How does a binder cover a patch where exposed hydrophobic side chains lie among charges of both signs and loops with backbone groups to satisfy? That is the problem this site on a RES domain-containing protein poses for a 121-residue nanobody.

Target sequence: MAIIYQASNFGDADLRVALVERGMADLLVHRVAARGLAHGDALWYSTRHREDASVRVFFVSPGMAQLKIFFVPNQDEAGWQRPRPPAIHLR

Starting nanobody: QVQLVESGGGLVQAGGSLRLSCAASGYISSIDLMGWFRQAPGKEREGVAAMDWSSGPTLYADSVKGRFTISRDKGKNTVYLQMDSLKPEDTATYYCAARLDRYRIERWDQWGQGTQVTVSS

The predicted pose of the binder on its target:
Amino acid sequence: MAIIYQASNFGDADLRVALVERGMADLLVHRVAARGLAHGDALWYSTRHREDASVRVFFVSPGMAQLKIFFVPNQDEAGWQRPRPPAIHLR
Amino acid sequence: QVQLVESGGGLVQAGGSLRLSCAASGYISSIDLMGWFRQAPGKEREGVAAMDWSSGPTLYADSVKGRFTISRDKGKNTVYLQMDSLKPEDTATYYCAARLDRYRIERWDQWGQGTQVTVSS
């Protein structure tokens, strides 16, 4: 499950992420309201608890990012727009 | 494997300046970010500044923004931290760190031994 913690310092993050335009995104992300709905890479549940997270993200400019995303309002829009980099694990 | 050696720490009065250096050796072609961390006694280690090694963009902790500047000399495989307008709360052990390969989710796993910075009031 993609259980996401947003770090406040770059040193606490596993993954640098940028919010970009839809056409620039590697991954279209739908945010879900319950942990049990966060299936796969593209459905994200946000946690306030660092210890509960599957991945800790830090938001940066696109040039610094390992992953570029765009949030979508519908689950059926969510998904990878490019092949997933092998080293990036959201679950 | 990358080896990192810091230098330039010391004692300085509040409002003063110091410049830290970190020389990198080994398999440096794989470096994604070079950065500086600090840890004061009884506190968690925190990121201070980081730089994309190849292209130059930087990150700063909010607490040091505008006072500290990270820079590099690629010819010497060295990263610097210029620390200006130092405050007593900047007192810490400062560590150089490297993060390898941009497309890996590896943590900061290459670390120097640390250099002490003490800022007196």
């Amino acid at each position: 499950m993609a259980i996401i913690y947003q770090a406040s310092n770059f040193g606490d993050a596993d993954l640098r992420v940028a919010l970009v335009e839809r056409g620039m995104a590697d991954l279209l992300v739908h945010r879900v309201a319950a942990r049990g709905l966060a299936h796969g890479d593209a459905l994200w549940y946000s946690t306030r608890h660092r210890e509960d997270a599957s991945v800790r993200v830090f938001f940066v400019s696109p040039g610094m990012a390992q992953l570029k995303i765009f949030f979508v309002p519908n689950q059926d829009e969510a998904g990878w727009q490019r092949p997933r980099p092998p080293a990036i694990h959201l679950r | 494997q990358v080896q990192l050696v810091e230098s330039g720490g010391g004692l300085v009065q509040a409002g003063g300046s110091l410049r830290l250096s970190c020389a990198a050796s080994g398999y440096i072609s794989s470096i994604d970010l070079m950065g500086w961390f600090r840890q004061a006694p009884g506190k968690e280690r925190e990121g201070v500044a980081a730089m994309d090694w190849s292209s130059g963009p930087t990150l700063y902790a909010d607490s040091v923004k505008g006072r500290f500047t990270i820079s590099r000399d690629k010819g010497k495989n060295t990263v610097y931290l210029q620390m200006d307008s130092l405050k007593p709360e900047d007192t810490a052990t400062y560590y150089c760190a490297a993060r390898l390969d941009r497309y890996r989710i590896e943590r900061w796993d290459q670390w120097g031994q640390g250099t002490q910075v003490t800022v007196s009031s």

Every structure and outcome here comes from computation, not from measurement. Residues are numbered sequentially along each chain, without an antibody numbering scheme. All mutations are in the binder, and each trial is compared with the reference, the best design up to that point.

## Trial 1: position 99

Is R99H worth making? Probably, yes: a gain in binding is predicted. In CDR3, R99 hydrogen-bonds to the backbone of target D14 but holds a positive charge near target R16. Histidine gives up that bond and only grazes target R16 and Q66. Since it is mostly neutral, relief from repulsion is the likely benefit. R99H enters the reference.

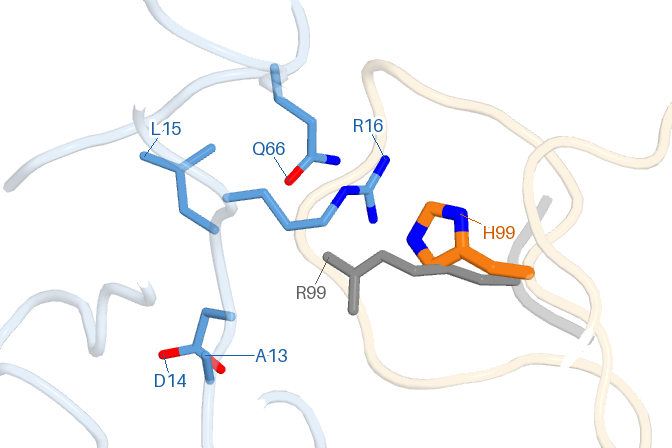
R99H beside target A13, D14, L15, R16 and Q66, with the old side chain gray, the new one orange and target residues blue. Throughout, dashed lines are the polar contacts of just the one model drawn; the text follows the consensus of the predictions, so the two can differ.

## Trial 2: position 33

What effect does L33I have on binding? An unfavourable one: predicted binding suffers. In CDR1, L33 lies against target R16 and M64, whereas isoleucine keeps only M64. Binder P57 gains contact with target G63, but binder D32 loses its salt bridge to target R16, and binder R102 its hydrogen bond to G63. Branching closer to the backbone may shift the local fit. L33 stays.

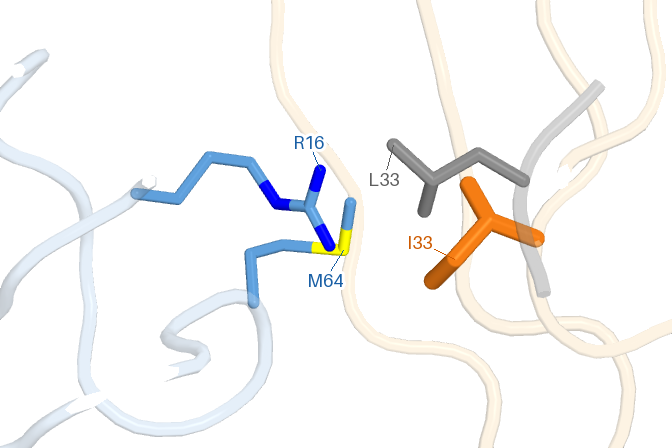
L33I with target R16 and M64.

## Trial 3: position 107

What happens to affinity when R107P is introduced? Computed affinity falls sharply. CDR3 residue R107 sits near the similarly charged target R56, while proline just brushes target R16. Although that repulsion goes, so do the hydrogen bond from binder R102 to target G63 and the contact of binder I105 with target L15. Proline restricts the backbone, perhaps unsettling this version of the loop. The reference is unchanged.

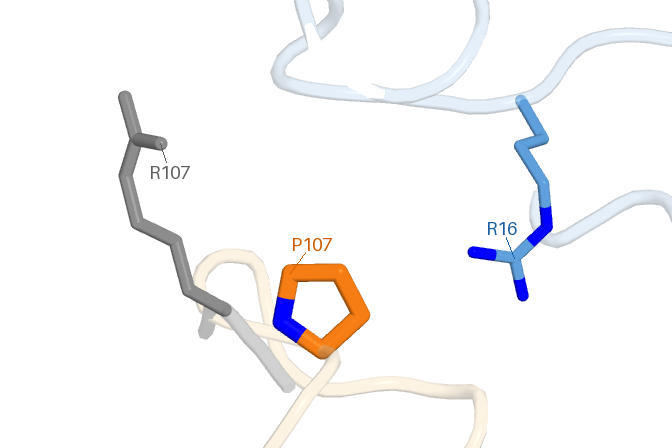
R107P near target R16, with the old binder superimposed on the new pose.

## Trial 4: position 59

Is binding enhanced by L59G? No, it is predicted to be greatly diminished. L59, in CDR2, nestles against target F10, F58, V60 and M64. With glycine, the binder cannot be placed reliably, so the new contacts are unknown. Removing the side chain presumably leaves this hydrophobic cluster uncovered, and L59 is retained.

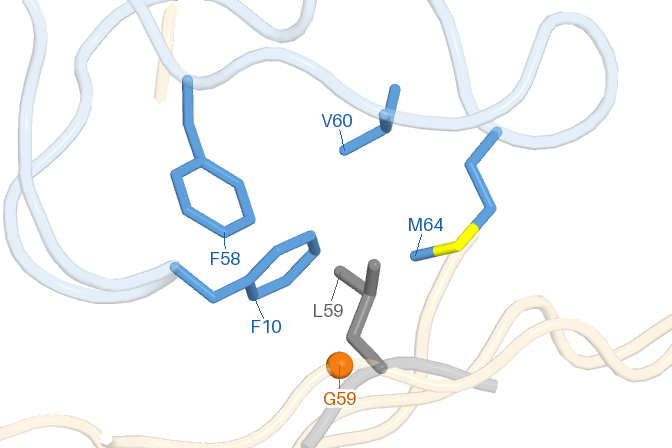
L59G among target F10, F58, V60 and M64.

## Trial 5: position 50

Does A50V damage binding? It does: modelled binding suffers badly. The methyl group of A50, in CDR2, rests against target F10, and the valine variant yields no dependable binding geometry. Valine is more hydrophobic, but there may be no room for its branches so close to the ring. A50 stays.

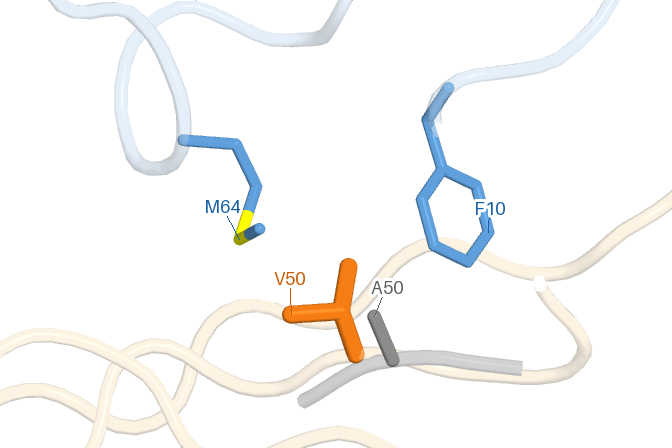
A50V beside target F10 and M64.

## Trial 6: position 102

Does R102G leave binding intact? No, it is expected to impair binding severely. Despite lying near target R16, CDR3 residue R102 hydrogen-bonds to the backbone of target G63, while its own backbone bonds to target Q66. The glycine variant's placement is too uncertain to interpret. Losing the side chain's hydrogen bond and loosening the loop could both contribute. The reference keeps R102.

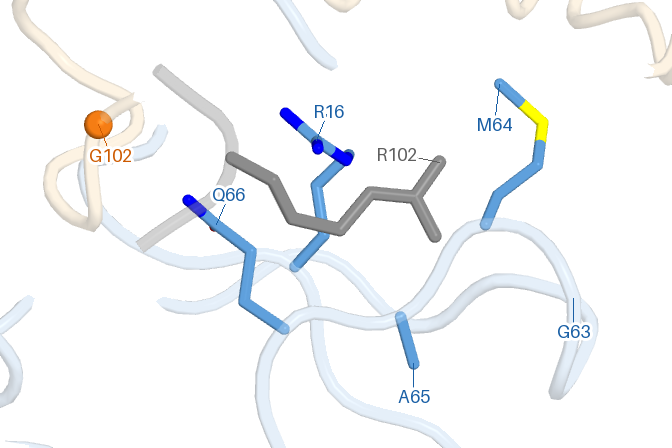
R102G overlaid on the earlier design's pose, with target R16, G63, M64, A65 and Q66.

## Trial 7: positions 33 and 55

Is L33I+S55G worth adopting? Probably not; binding is predicted to fall steeply. I33 again keeps target M64 and lets go of R16, while CDR2 position 55 makes no lasting contact as either residue. Binder P57 gains target G63, but binder I105 loses target L15. The pair fares worse than L33I alone, so S55G appears unhelpful here, though the contacts do not show why. Neither is kept.

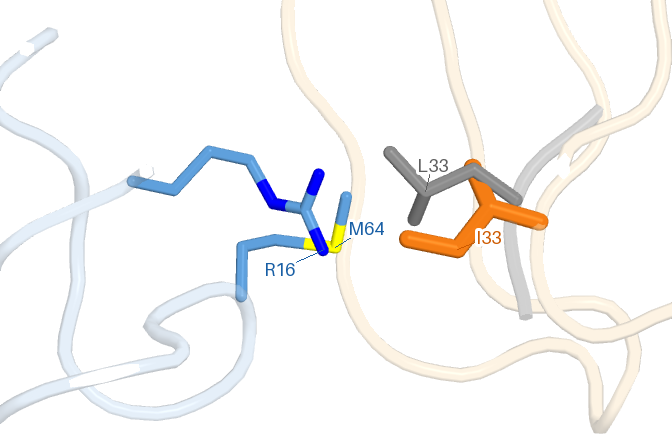
The L33I half of the pair, with target R16 and M64.

## Trial 8: positions 55 and 99

How does S55G+H99E affect binding? Very favourably: predicted binding improves greatly. Where H99 only skims target R16 and Q66, glutamate forms a salt bridge with R16. Position 55 still has no regular partner. Binder R102 adds a hydrogen bond to the backbone of target A65, and binder P57 reaches target G63. Meanwhile, binder D32 and L33 lose their hold on R16, and binder F37 leaves target G11.

The new charge pair is a plausible cause, fitting the trend from positive to neutral to negative at position 99, but H99E is not tested alone. Both mutations join the reference.

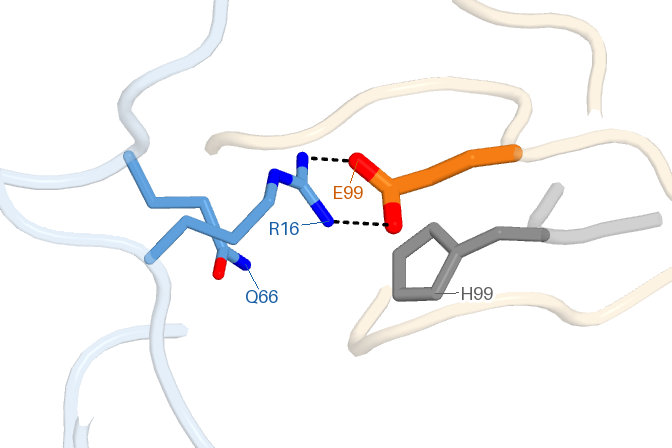
H99E with target R16 and Q66.

## Trial 9: position 102

What becomes of affinity with R102L? It drops a long way in the prediction. R102 now hydrogen-bonds to the backbones of target G63 and A65 and also engages target Q66. Leucine, whose side chain cannot donate hydrogen bonds, holds no consistent contact. Binder Y103 also loses Q66, and a new contact between binder W108 and target F10 evidently does not compensate. The mutation is dropped.

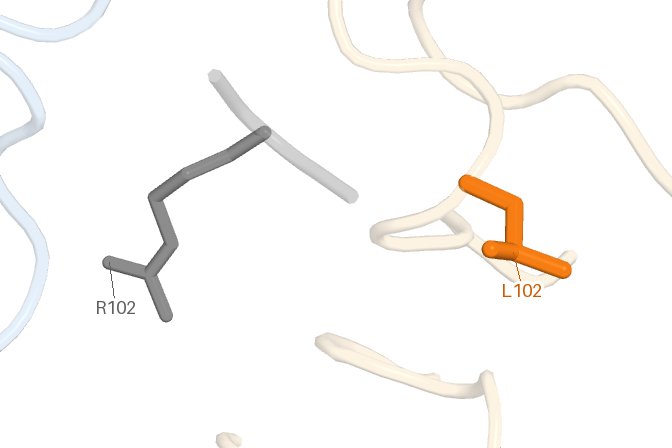
R102L with the old binder superimposed on the new pose and no target residue near enough to draw.

## Trial 10: position 108

Does W108G enhance binding? No, computed binding is much diminished. W108, in CDR3, only lightly meets target F10 and R16, and glycine has no persistent contact. Binder R102 and Y103 also stop nestling against target Q66. This suggests that the large ring helps support the loop, beyond its modest direct contribution. W108 stays.

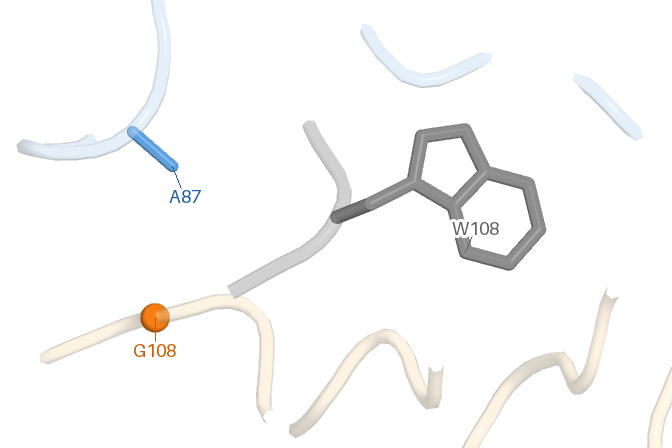
W108G and target A87, with the old binder overlaid on the new pose.

## Trial 11: position 107

Does R107P damage binding in the current reference? It doesn't; predicted binding improves. Here R107 lies against target D14, and proline makes only glancing contact with target D14, R16 and Q66. The gains come elsewhere: binder F37, R104 and W108 pick up target G11, P86 and F10, respectively.

This same mutation fares far worse in trial 3, and the two backgrounds differ only by S55G+H99E. That pair may favour a loop shape that proline can stabilise. R107P is carried forward.

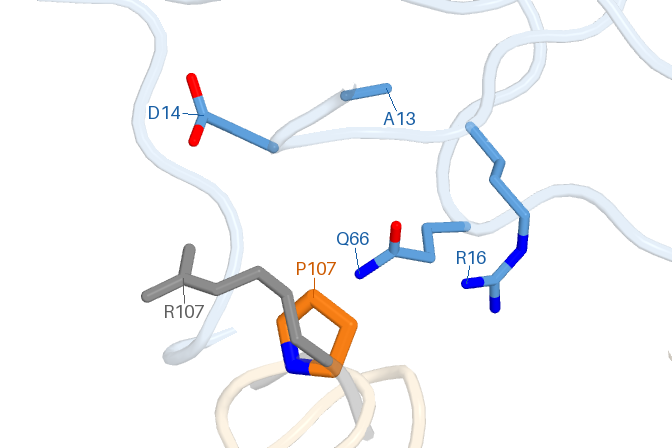
R107P with target A13, D14, R16 and Q66.

## Trial 12: positions 102 and 103

Does binding survive R102F+Y103W intact? No, it is heavily impaired in the model. F102 leans on target A65 and Q66 but lacks arginine's hydrogen bonds. Its CDR3 neighbour Y103 contacts target Q66 and P85 and bonds backbone to backbone with target A87, whereas W103 merely skirts that surface. Lost hydrogen bonds probably matter, though the blame cannot be divided between the mutations. Neither is kept.

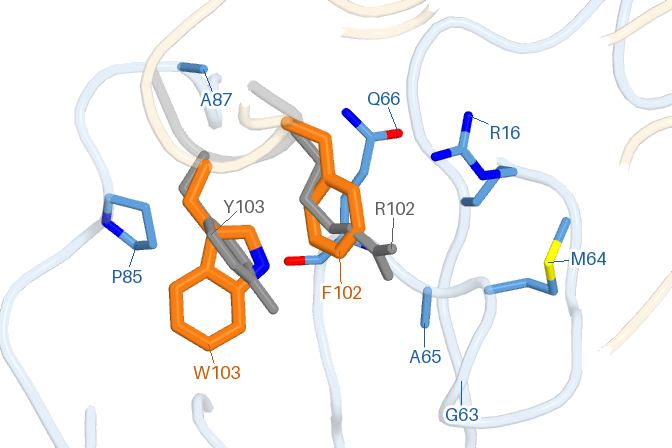
R102F+Y103W with target R16, G63, M64, A65, Q66, P85 and A87.

## Trial 13: positions 57 and 108

Is P57S+W108F worth it? Not for binding; no real change is expected. At CDR2 position 57, serine keeps proline's contacts with target G63 and M64. F108 loses tryptophan's contact with target F10 and only grazes target R16. Unlike glycine, a smaller ring may still support CDR3, although the two mutations could also offset each other. The reference stands.

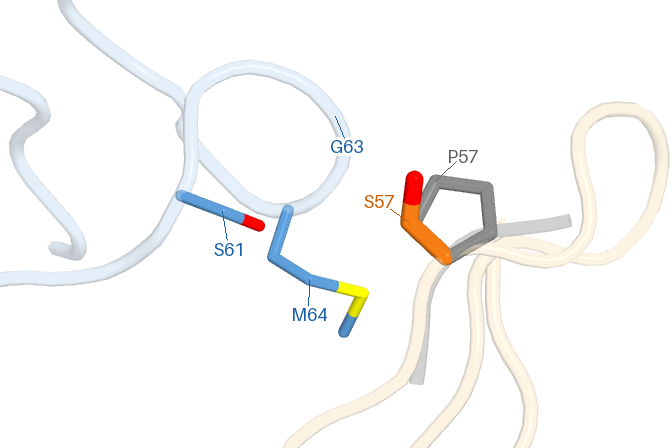
P57S beside target S61, G63 and M64.

## Trial 14: position 102

How would the effect of R102I be characterised? As strongly unfavourable for predicted binding. Isoleucine replaces arginine's hydrogen bonds with faint contacts to target R16, A65 and Q66. Binder Y103 and R104 also slip away from target Q66 and P86, respectively. As with leucine, hydrophobic bulk seems a poor substitute for a long hydrogen-bond donor. R102 remains.

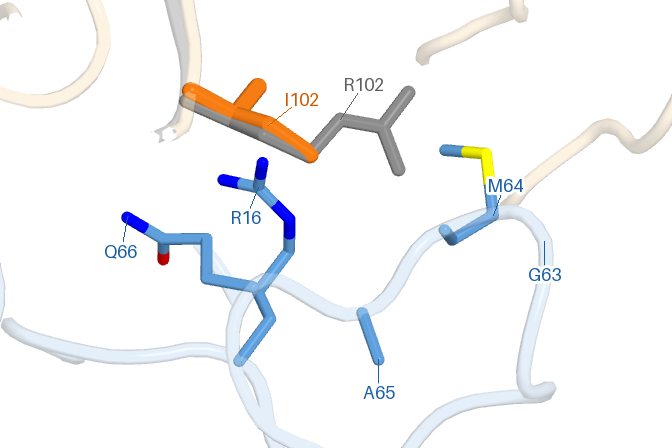
R102I with target R16, G63, M64, A65 and Q66.

## Trial 15: position 103

What happens to affinity with Y103I? Predicted affinity holds about steady. Isoleucine loses target Q66, and binder W108 loses target F10, but the contact with target P85 and the backbone bond to target A87 persist. Those retained interactions may matter more than the aromatic ring. With no clear gain, the reference keeps Y103.

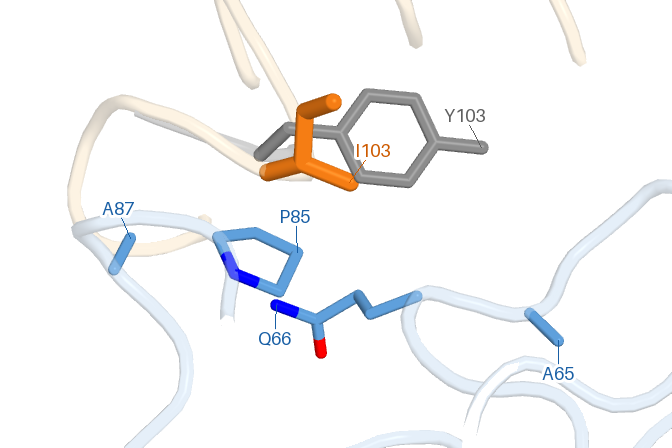
Y103I with target A65, Q66, P85 and A87.

## Trial 16: positions 102 and 103

Is binding enhanced by R102E+Y103D? No, a large loss is predicted. Neither acidic residue settles against the target, so the hydrogen bonds to target G63, A65, Q66 and A87 disappear. Binder P107 gains target D14, while binder R104 loses target P86. Although target R16 is nearby, a carboxylate cannot donate hydrogen bonds to backbone carbonyls, which may explain part of the pair's result. Both are discarded.

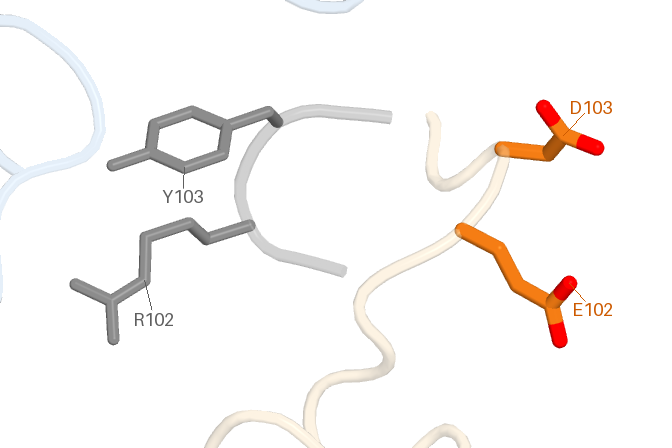
R102E+Y103D with the old binder superimposed on the new pose and no target residue within drawing range.

## Trial 17: position 58

Does T58W harm binding? It does, and the computed loss is large. T58, in CDR2, just brushes target M64, and tryptophan finds no stable partner. Over in CDR3, binder R102 loses its hydrogen bond to target A65 and its close fit against target Q66. The added bulk may shift the binder, but the local contacts do not explain the size of the loss. T58 stays.

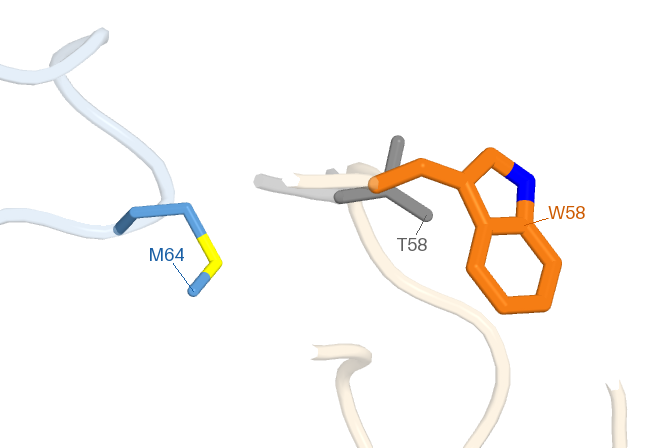
T58W near target M64.

## What does this target want from a binder?

The best design overall is the reference from trial 11, which differs from the start by S55G+R99E+R107P. It is predicted to bind far better than the starting nanobody, and its interface is modelled with confidence.

Final nanobody: QVQLVESGGGLVQAGGSLRLSCAASGYISSIDLMGWFRQAPGKEREGVAAMDWSGGPTLYADSVKGRFTISRDKGKNTVYLQMDSLKPEDTATYYCAAELDRYRIEPWDQWGQGTQVTVSS

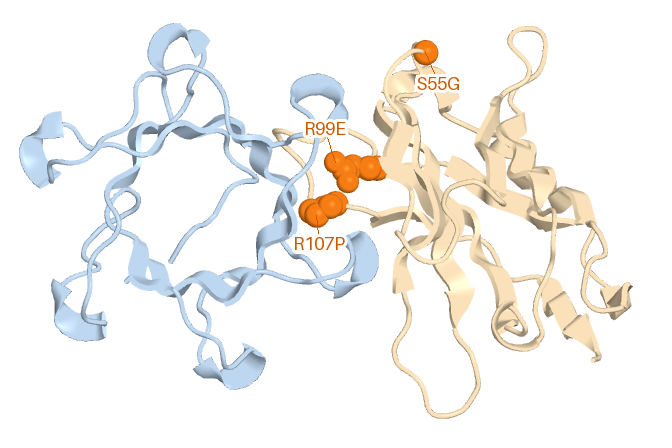
The whole final complex, with the target pale blue, the binder pale orange and side chains that differ from the start as orange spheres.

The predictions favour a close hydrophobic fit over target F10, V60 and M64, with leucine at binder position 59 and a small alanine at 50. Binder L33, F37, P57 and W108 complete that cover. Framework residues G47 and E44 add a hydrogen bond to target N9 and a salt bridge to target R50, respectively, though no trial tests them.

In CDR3, they favour an acidic residue at 99 facing target R16, with the caveat that E99 arrives alongside G55. Position 102 is also near R16, yet it prefers arginine to every replacement tried, apparently for its hydrogen bonds to the target backbone at G63 and A65. Binder position 103 accepts tyrosine or isoleucine, both of which preserve the backbone bond to target A87, and 108 appears to need a bulky ring. Proline at 107 helps only in the background containing G55 and E99.

The predictions argue against glycine at binder positions 59, 102 or 108, valine at 50, tryptophan at 58, isoleucine at 33, a positive charge at 99, and hydrophobic or acidic replacements for R102.